# Reading the interface between a nanobody and ClpS

How can one binder satisfy oily side chains, charged groups and exposed backbone, all within a small patch of protein? Nonpolar surface favors burial, whereas a carboxylate or peptide group that loses its water needs a new partner. This site on the ATP-dependent Clp protease adapter protein ClpS, from a Chloroflexota bacterium, poses all of these demands together.

Target sequence: MVESDVRLEVNREEETSVETERELELVVGPATGDRGRVLLHNDDVTTMDFVVFVLRSVFELSGERAEDVMLAAHLRGIAYVATYPLEEAKYRVGQAHALARAEGFPLTLTIEPED

Starting nanobody (VHH): QVQLVESGGGLVQPGGSLRLSCAASGSISNVYLSGWYRQAPGKQRELVAHITRGGSTDYADSVKGRFTISRDNAKNTVYLQMNSLKPEDTAVYYCNEHRRKDGDDTIGFGSLEESWGQGTQVTVSS

Structure prediction before any mutation:
Amino acid sequence: MVESDVRLEVNREEETSVETERELELVVGPATGDRGRVLLHNDDVTTMDFVVFVLRSVFELSGERAEDVMLAAHLRGIAYVATYPLEEAKYRVGQAHALARAEGFPLTLTIEPED
Amino acid sequence: QVQLVESGGGLVQPGGSLRLSCAASGSISNVYLSGWYRQAPGKQRELVAHITRGGSTDYADSVKGRFTISRDNAKNTVYLQMNSLKPEDTAVYYCNEHRRKDGDDTIGFGSLEESWGQGTQVTVSS
């Protein structure tokens, strides 16, 4: 249950936030948007193994679920990953982007408000 | 070069059943996603069902509870069991696969190759 799920909130980072802030165009607002839906975007460069690794390690999906999300993004261009409290979503997306950029991958995740 | 061959289509009365088969050439280990689509005259091709290599399935709302996708890895064949058929299920049914190129574990996840079968006609008519 993501609205109440236990998660690590020890980092609120800033730096991965450069890309996170650029991708959070509509999730920032008064503190009423308390949860964010994380979305994975397709690309032609990030390897399948790396996508699964990030989905498992940063977003804590099972291996089977991570592969399903990756394939959904392949098919539809975009796929739902998970929902978190907004600041946690920003942190996890920032971590994913930092890992990807360290490997030279353009992997991109965004956050949209939960309605 | 991967070839997908559908079979099992035909004419059936409303309420009847058909089982479609899609036999694939090539290595099963490279297949990430297999699916069935359908296209009625004058309409766009639409998703019917998918199955991932891990066995997860997804269905169009219009067929949930009536159709079942499955895969037999030993025969490299994907099936669509269609029960409780309705006239609106009349269409050409196509199977499709999304595959990784042989020998390349470094391709991007958007670069899976898509292959299509030739289609098999299903007609549901009294």
């Amino acid at each position: 249950m993501v609205e109440s799920d236990v998660r690590l909130e020890v980092n609120r980072e800033e730096e991965t936030s450069v890309e996170t802030e650029r991708e959070l165009e509509l999730v920032v607002g008064p503190a009423t948007g308390d949860r964010g839906r994380v979305l994975l975007h397709n690309d032609d460069v990030t390897t399948m193994d790396f996508v699964v690794f990030v989905l498992r390690s940063v977003f804590e999906l099972s291996g089977e679920r991570a592969e399903d999300v990756m394939l959904a993004a392949h098919l539809r261009g975009i796929a739902y990953v998970a929902t978190y409290p907004l600041e946690e979503a920003k942190y996890r997306v920032g971590q994913a982007h930092a890992l990807a950029r360290a490997e030279g991958f353009p992997l991109t995740l965004t956050i949209e408000p939960e309605d | 070069q991967v070839q997908l061959v559908e079979s099992g289509g035909g004419l059936v009365q409303p309420g009847g059943s058909l089982r479609l088969s899609c036999a694939a050439s090539g290595s099963i280990s490279n297949v990430y996603l297999s699916g069935w689509y359908r296209q009625a005259p004058g309409k766009q091709r639409e998703l019917v069902a998918h199955i991932t290599r891990g066995g997860s399935t997804d269905y169009a709302d219009s067929v949930k509870g009536r159709f079942t996708i499955s895969r037999d890895n030993a025969k490299n064949t994907v099936y669509l069991q269609m029960n409780s058929l309705k006239p609106e299920d009349t269409a050409v049914y196509y199977c499709n696969e999304h595959r990784r190129k042989d020998g390349d574990d470094t391709i991007g996840f958007g670069s899976l190759e898509e292959s299509w079968g030739q289609g098999t006609q299903v007609t549901v008519s009294s």

Every structure and every effect on binding here comes from computational prediction, and none is measured. Numbering is sequential along each chain rather than by an antibody scheme.

At the start, the binder's CDR1 lies against the target's Met48, Glu67, Leu71 and Leu75. CDR2 meets charged residues on the target helix running from Glu64 to Arg76, while CDR3 reaches the target's His74, Met48 and the loop from Asn42 to Thr46. Each mutant is built from, and compared with, the best design so far, called the reference.

## The acidic helix face and the edge of CDR3

What happens with G54F, which puts an aromatic ring into CDR2?

Prediction: The mutant scores below the reference, so glycine stays. The binder's Gly54 only grazes the target's Glu64 and Glu67, whereas Phe54 rests against both. A nonpolar ring is probably poor company for these carboxylates. Farther away, the binder's Phe109 loses contact with target Leu40, and its Gly110 loses a hydrogen bond to target Asn42.

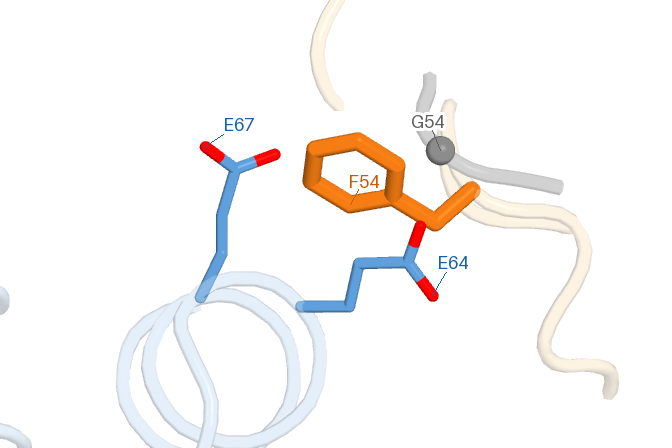
G54F beside the target's Glu64 and Glu67, with the old side chain in gray, the new one in orange and target residues in blue. Each close-up shows one of several predicted models, with close polar atoms joined by dashes; some don't hold up in repeat predictions, and the text doesn't count them.

How does L112H, in CDR3, compare?

Prediction: It is predicted to bind far more weakly and is set aside. The binder's Leu112 lies against the target's Met48 and His74. With histidine there, no reliable binding arrangement emerges, which suggests that a polar ring cannot stand in for this aliphatic cover.

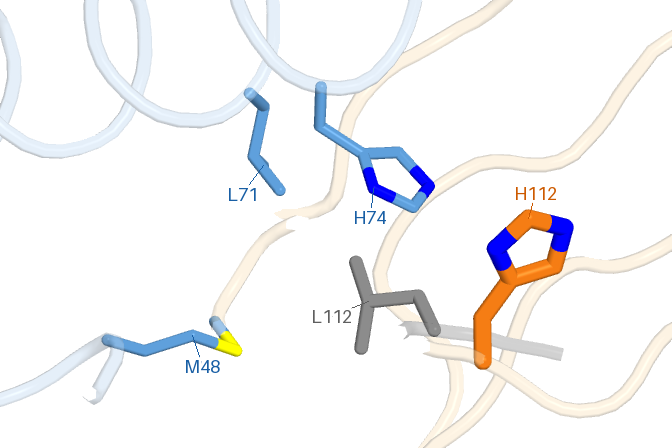
L112H with the target's Met48, Leu71 and His74.

What if D58Q in CDR2 accompanies L112H?

Prediction: The pair is far inferior by the score. The binder's Asp58 forms a salt bridge with the target's Arg76, which neutral glutamine cannot reproduce, and the mutant's placement is uncertain. Since L112H alone already causes a large drop, we learn little about the worth of that bridge.

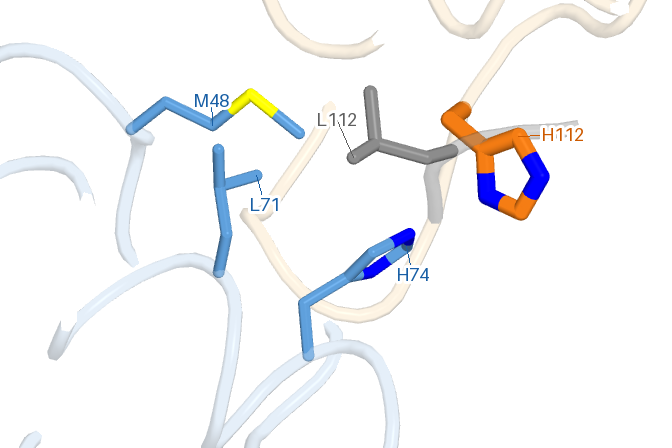
The L112H replacement of this pair, near the target's Met48, Leu71 and His74.

## CDR1 and CDR3 around the target's Met48

What follows from removing a hydroxyl in CDR1 with Y32F and adding a methyl in CDR3 with G108A?

Prediction: This mutant scores above the reference and takes its place. The binder's Phe32 keeps tyrosine's contacts with the target's Met48 and Leu71 but here drops the one with Glu67. Ala108 settles against the target's Asp44 and Val45, a loop that glycine merely skims. The binder also gains a backbone hydrogen bond from Ile107 to target Met48 and a contact from Phe109 to target His41. Alanine may steady CDR3, but neither replacement can be credited separately.

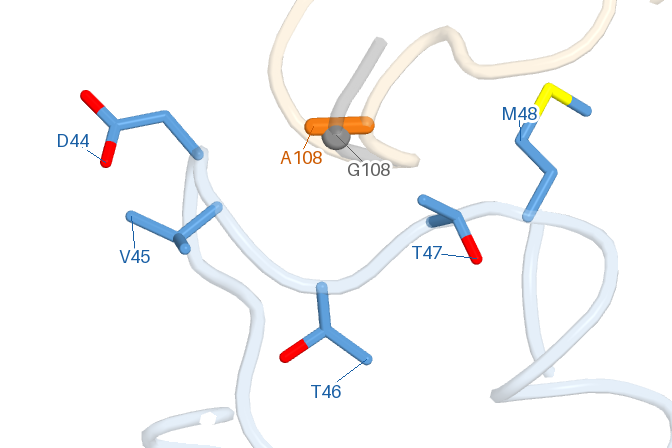
G108A alongside the target's residues Asp44 to Met48.

Where does the combination of F32Y and F109P land?

Prediction: It scores far below the reference. The binder's Phe109 normally sits among the target's Leu40, Met48, Val51, Met70 and Leu107, while its backbone hydrogen-bonds to target Thr46 and His74. Proline lacks both the aromatic ring and a backbone NH. That could explain why the mutant cannot be placed with confidence, although the tyrosine may contribute.

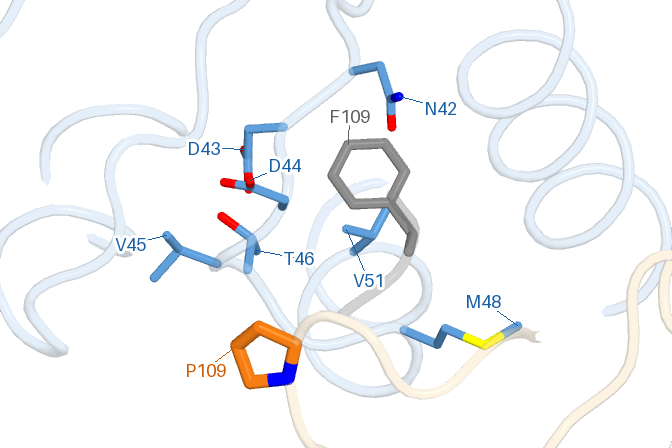
F109P laid onto the earlier design's pose, with target residues including Asn42, Thr46, Met48 and Val51.

What does a small amide do in CDR3, as in L112N?

Prediction: Binding is expected to be much weaker, and leucine remains. No dependable complex is found once the binder's Leu112 is taken from the target's Met48 and His74. Asparagine resembles leucine in shape, so this result and the histidine one together point toward a need for nonpolar surface.

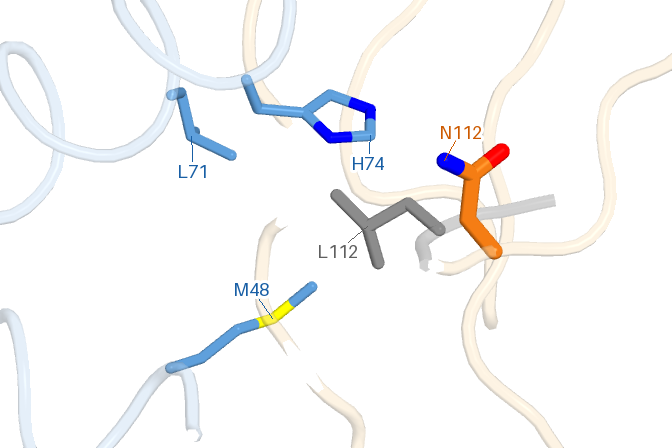
L112N near the target's Met48, Leu71 and His74.

How does F32Y fare when paired with S111H?

Prediction: By the score, the mutant is greatly inferior. The binder's Tyr32 adds the target's Glu67 to its contacts with Met48 and Leu71. His111 leans on target Asp44, which serine hardly reaches, while the binder's Phe109 loses target His41. Added contacts evidently need not help, though we cannot tell which replacement is responsible.

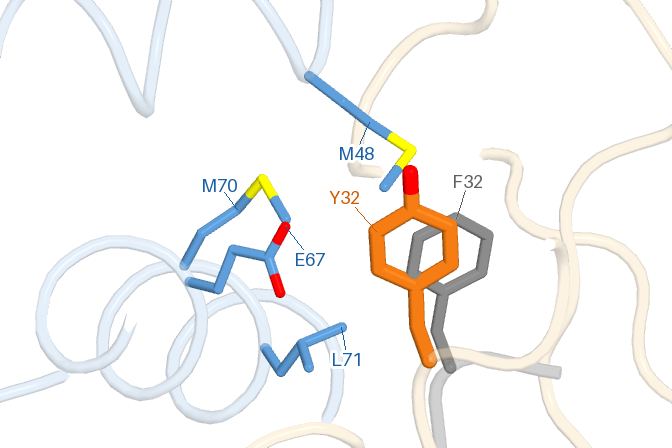
F32Y among the target's Met48, Glu67, Met70 and Leu71.

What about I107Y, which trades a branched side chain in CDR3 for a phenol?

Prediction: The mutant is predicted to bind more weakly, so isoleucine is kept. The binder's Ile107 meets the target's Met48 through both a backbone hydrogen bond and packing. Tyrosine preserves only the hydrogen bond, and the binder's Phe109 again loses target His41. Isoleucine's shape seems to suit the methionine better.

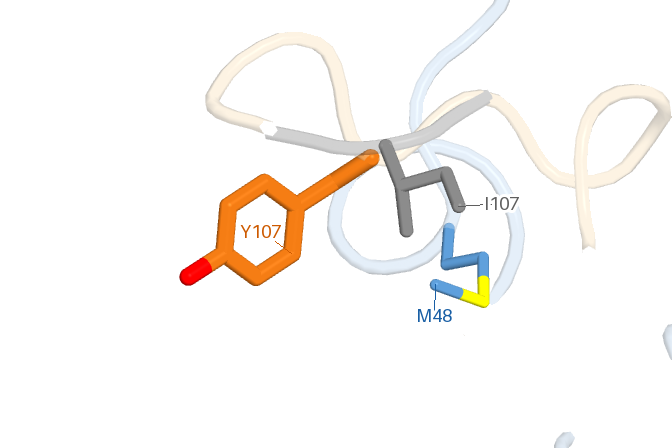
I107Y next to the target's Met48.

What changes when F32L makes this CDR1 side chain aliphatic?

Prediction: The score falls far below that of the reference. Like phenylalanine, the binder's Leu32 touches the target's Met48 and Leu71. Binder Asp105 gains a contact with target Asp49, and binder Phe109 loses target His41. These modest shifts do not readily explain so large a drop, although a flat ring may fill the space better.

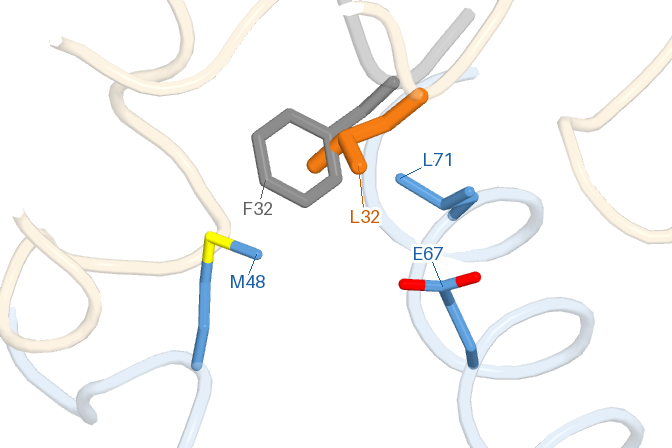
F32L with the target's Met48, Glu67 and Leu71.

## The helix leucines and the hydrophobic pocket

Does moving a branch point matter, as L33I does in CDR1?

Prediction: The mutant is superior by the score and becomes the reference. Either side chain at binder position 33 lies against the target's Leu71 and Leu75, and the binder's His98 now reaches target Leu75 too. A subtly better fit on this oily helix surface is a plausible reason.

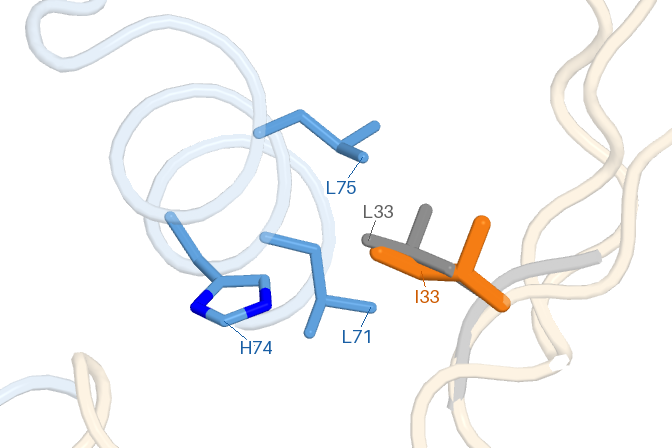
L33I facing the target's Leu71, His74 and Leu75.

What comes of changing CDR3 with both F109T and L112Y?

Prediction: Far weaker binding is predicted, and neither replacement is retained. Threonine is probably too small and polar for the pocket that the binder's Phe109 occupies, while tyrosine brings bulk and a hydroxyl to where Leu112 meets the target's Met48 and His74. The modelled complex is too uncertain to show new contacts, and the two effects cannot be separated.

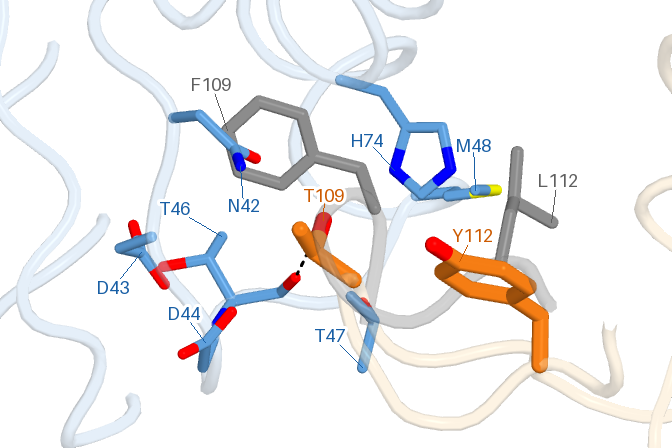
F109T and L112Y with target residues including Asn42, Thr46, Met48 and His74.

## CDR2 and the target's carboxylates

How does the helix receive an amide, introduced by G54N?

Prediction: This mutant is predicted to bind more tightly and is the new reference. Where glycine makes only glancing contact, the binder's Asn54 nestles against the target's Glu64 and Asp68 and hydrogen-bonds to Glu67 and Asp68. Hydrogen-bond donation to these acids probably accounts for the gain. Its neighbors in the binder adjust: Thr52 gains packing with target Asp68, Ser56 loses its hydrogen bond to that residue, and Arg53 loses packing with target Glu67 but keeps their salt bridge.

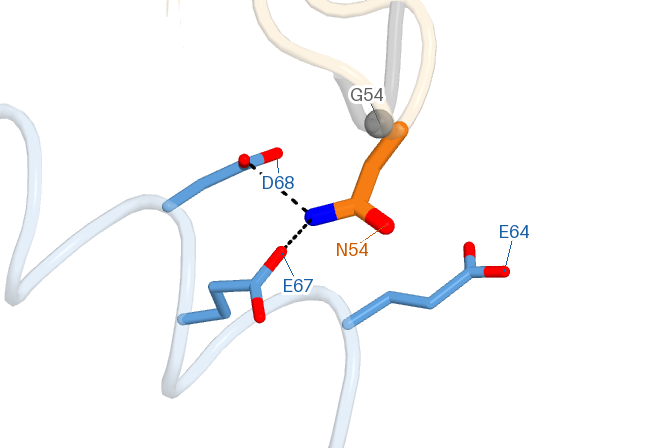
G54N among the target's Glu64, Glu67 and Asp68.

What is the effect of S34M in CDR1 together with R53S in CDR2?

Prediction: The pair scores far below the reference. The binder's Ser53 offers the target's Glu67 a hydrogen bond in place of arginine's salt bridge. Binder Thr52 and Asn54 lose packing with target Asp68, although Ser56 regains its bond there, and binder Phe32 loses a contact it has by now made with target Glu67. Removing a positive charge from this acidic face may be costly. Binder residue 34 has no consistent target contact in either form, but methionine could act through the nanobody's own packing.

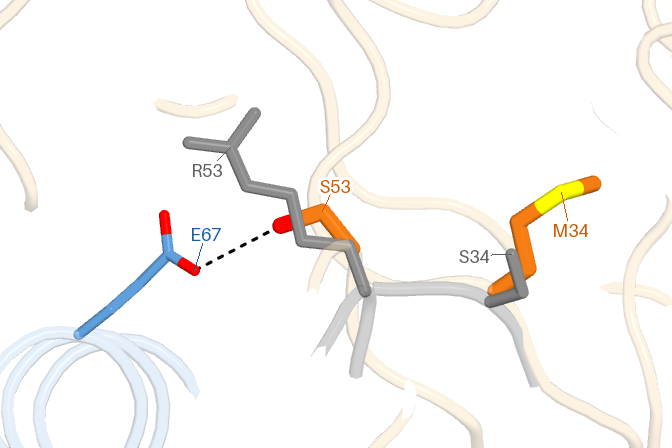
R53S and S34M, shown with the target's Glu67.

And if N54Y swaps the amide for a phenol?

Prediction: The result is far inferior by the score, so asparagine stays. The binder's Tyr54 lies against the target's Glu64 and Glu67 without asparagine's hydrogen bonds to Glu67 and Asp68. As with phenylalanine earlier, a ring appears to cover the acids without satisfying them.

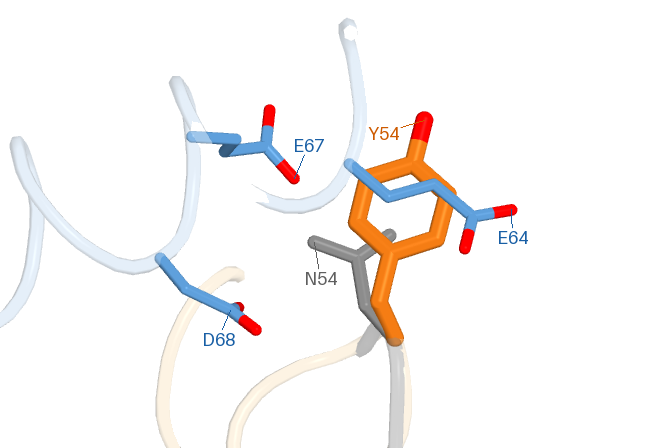
N54Y beside the target's Glu64, Glu67 and Asp68.

## The rings of CDR3 and CDR1

What happens when H98L and F109I make two CDR3 rings aliphatic?

Prediction: The mutant is expected to bind much more weakly. In the reference, the binder's His98 hydrogen-bonds to the target's His74 and touches Leu75. Leucine cannot make that bond, and isoleucine probably fills less of the pocket than the binder's Phe109 does. No trustworthy arrangement results, and either loss could be to blame.

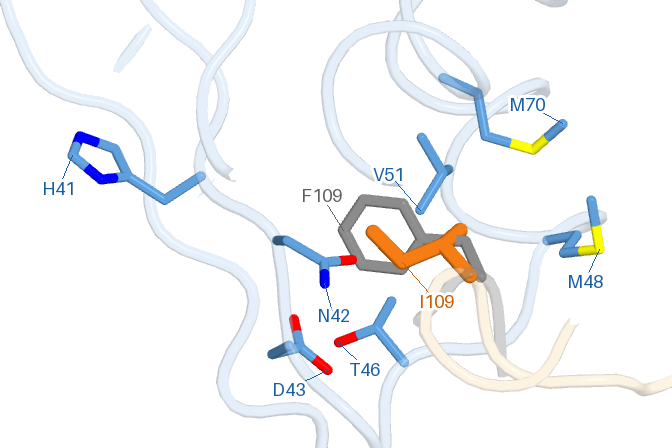
F109I with target residues including His41, Met48, Val51 and Met70.

How does a short hydroxyl-bearing side chain perform in F32T?

Prediction: It scores far below the reference. The binder's Phe32 spans the target's Met48, Glu67 and Leu71, but threonine reaches only Leu71. New backbone hydrogen bonds from binder Asp105 to target Met48 and Asp49 apparently fail to repay the lost packing.

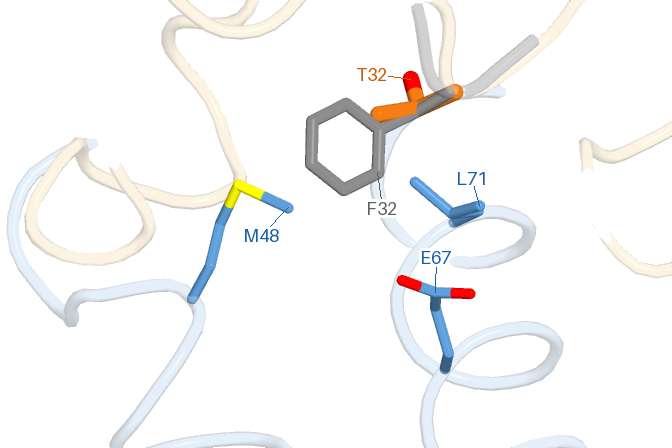
F32T near the target's Met48, Glu67 and Leu71.

What does a larger ring do in F32W?

Prediction: Tryptophan is far inferior by the score, and phenylalanine remains. The binder's Trp32 touches the same target residues, but CDR2 changes. Its Arg53 loses the salt bridge to target Glu67, and its Thr52 and Asn54 lose packing with target Asp68, although Ser56 gains a hydrogen bond there. The extra bulk may disturb the neighboring loop's fit.

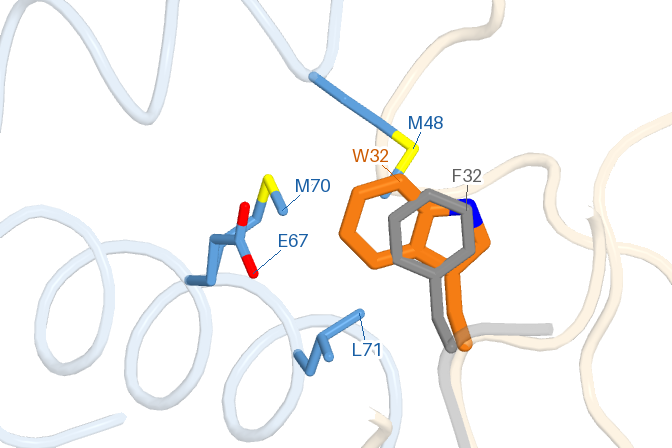
F32W among the target's Met48, Glu67, Met70 and Leu71.

## The interface as a whole

The best design carries Y32F, L33I, G54N and G108A. It scores far above the starting nanobody, and its interface is predicted with confidence.

Final sequence: QVQLVESGGGLVQPGGSLRLSCAASGSISNVFISGWYRQAPGKQRELVAHITRNGSTDYADSVKGRFTISRDNAKNTVYLQMNSLKPEDTAVYYCNEHRRKDGDDTIAFGSLEESWGQGTQVTVSS

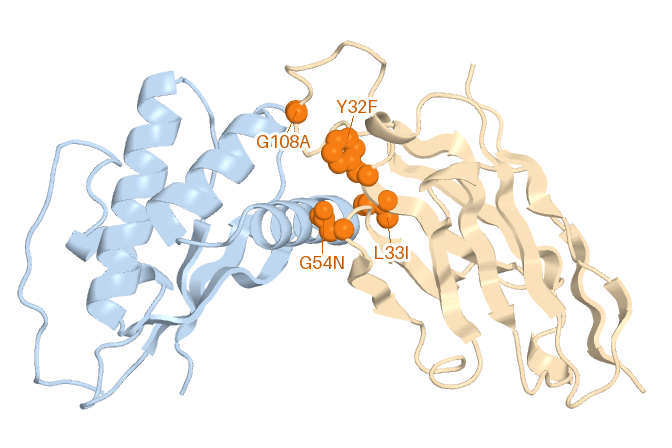
The final complex, with the target in pale blue, the binder in pale orange and side chains that differ from the start as orange spheres.

So what does this target want? The predictions favor a CDR3 that seats Phe109 in the hydrophobic pocket and pairs its backbone with the target's Asp43, Thr46 and Met48. The case for Phe109 rests on its contacts and on double mutants, since it is never replaced alone. Around it, they favor aliphatic binder residues, Ile107 and Leu112, against target Met48, with a small Ala108 on the target loop and the binder's His98 bonded to target His74, though these last two are not tested separately.

In CDR1, the predictions favor phenylalanine at position 32 and isoleucine at 33 against the helix leucines. In CDR2, they favor a compact hydrogen-bond donor, Asn54, with Arg53 and Asp58 retained opposite the target's Glu67 and Arg76. They disfavor aromatic rings at binder position 54, polar side chains at 112, tyrosine at 107, and both the smaller and the larger side chains tried in place of Phe32.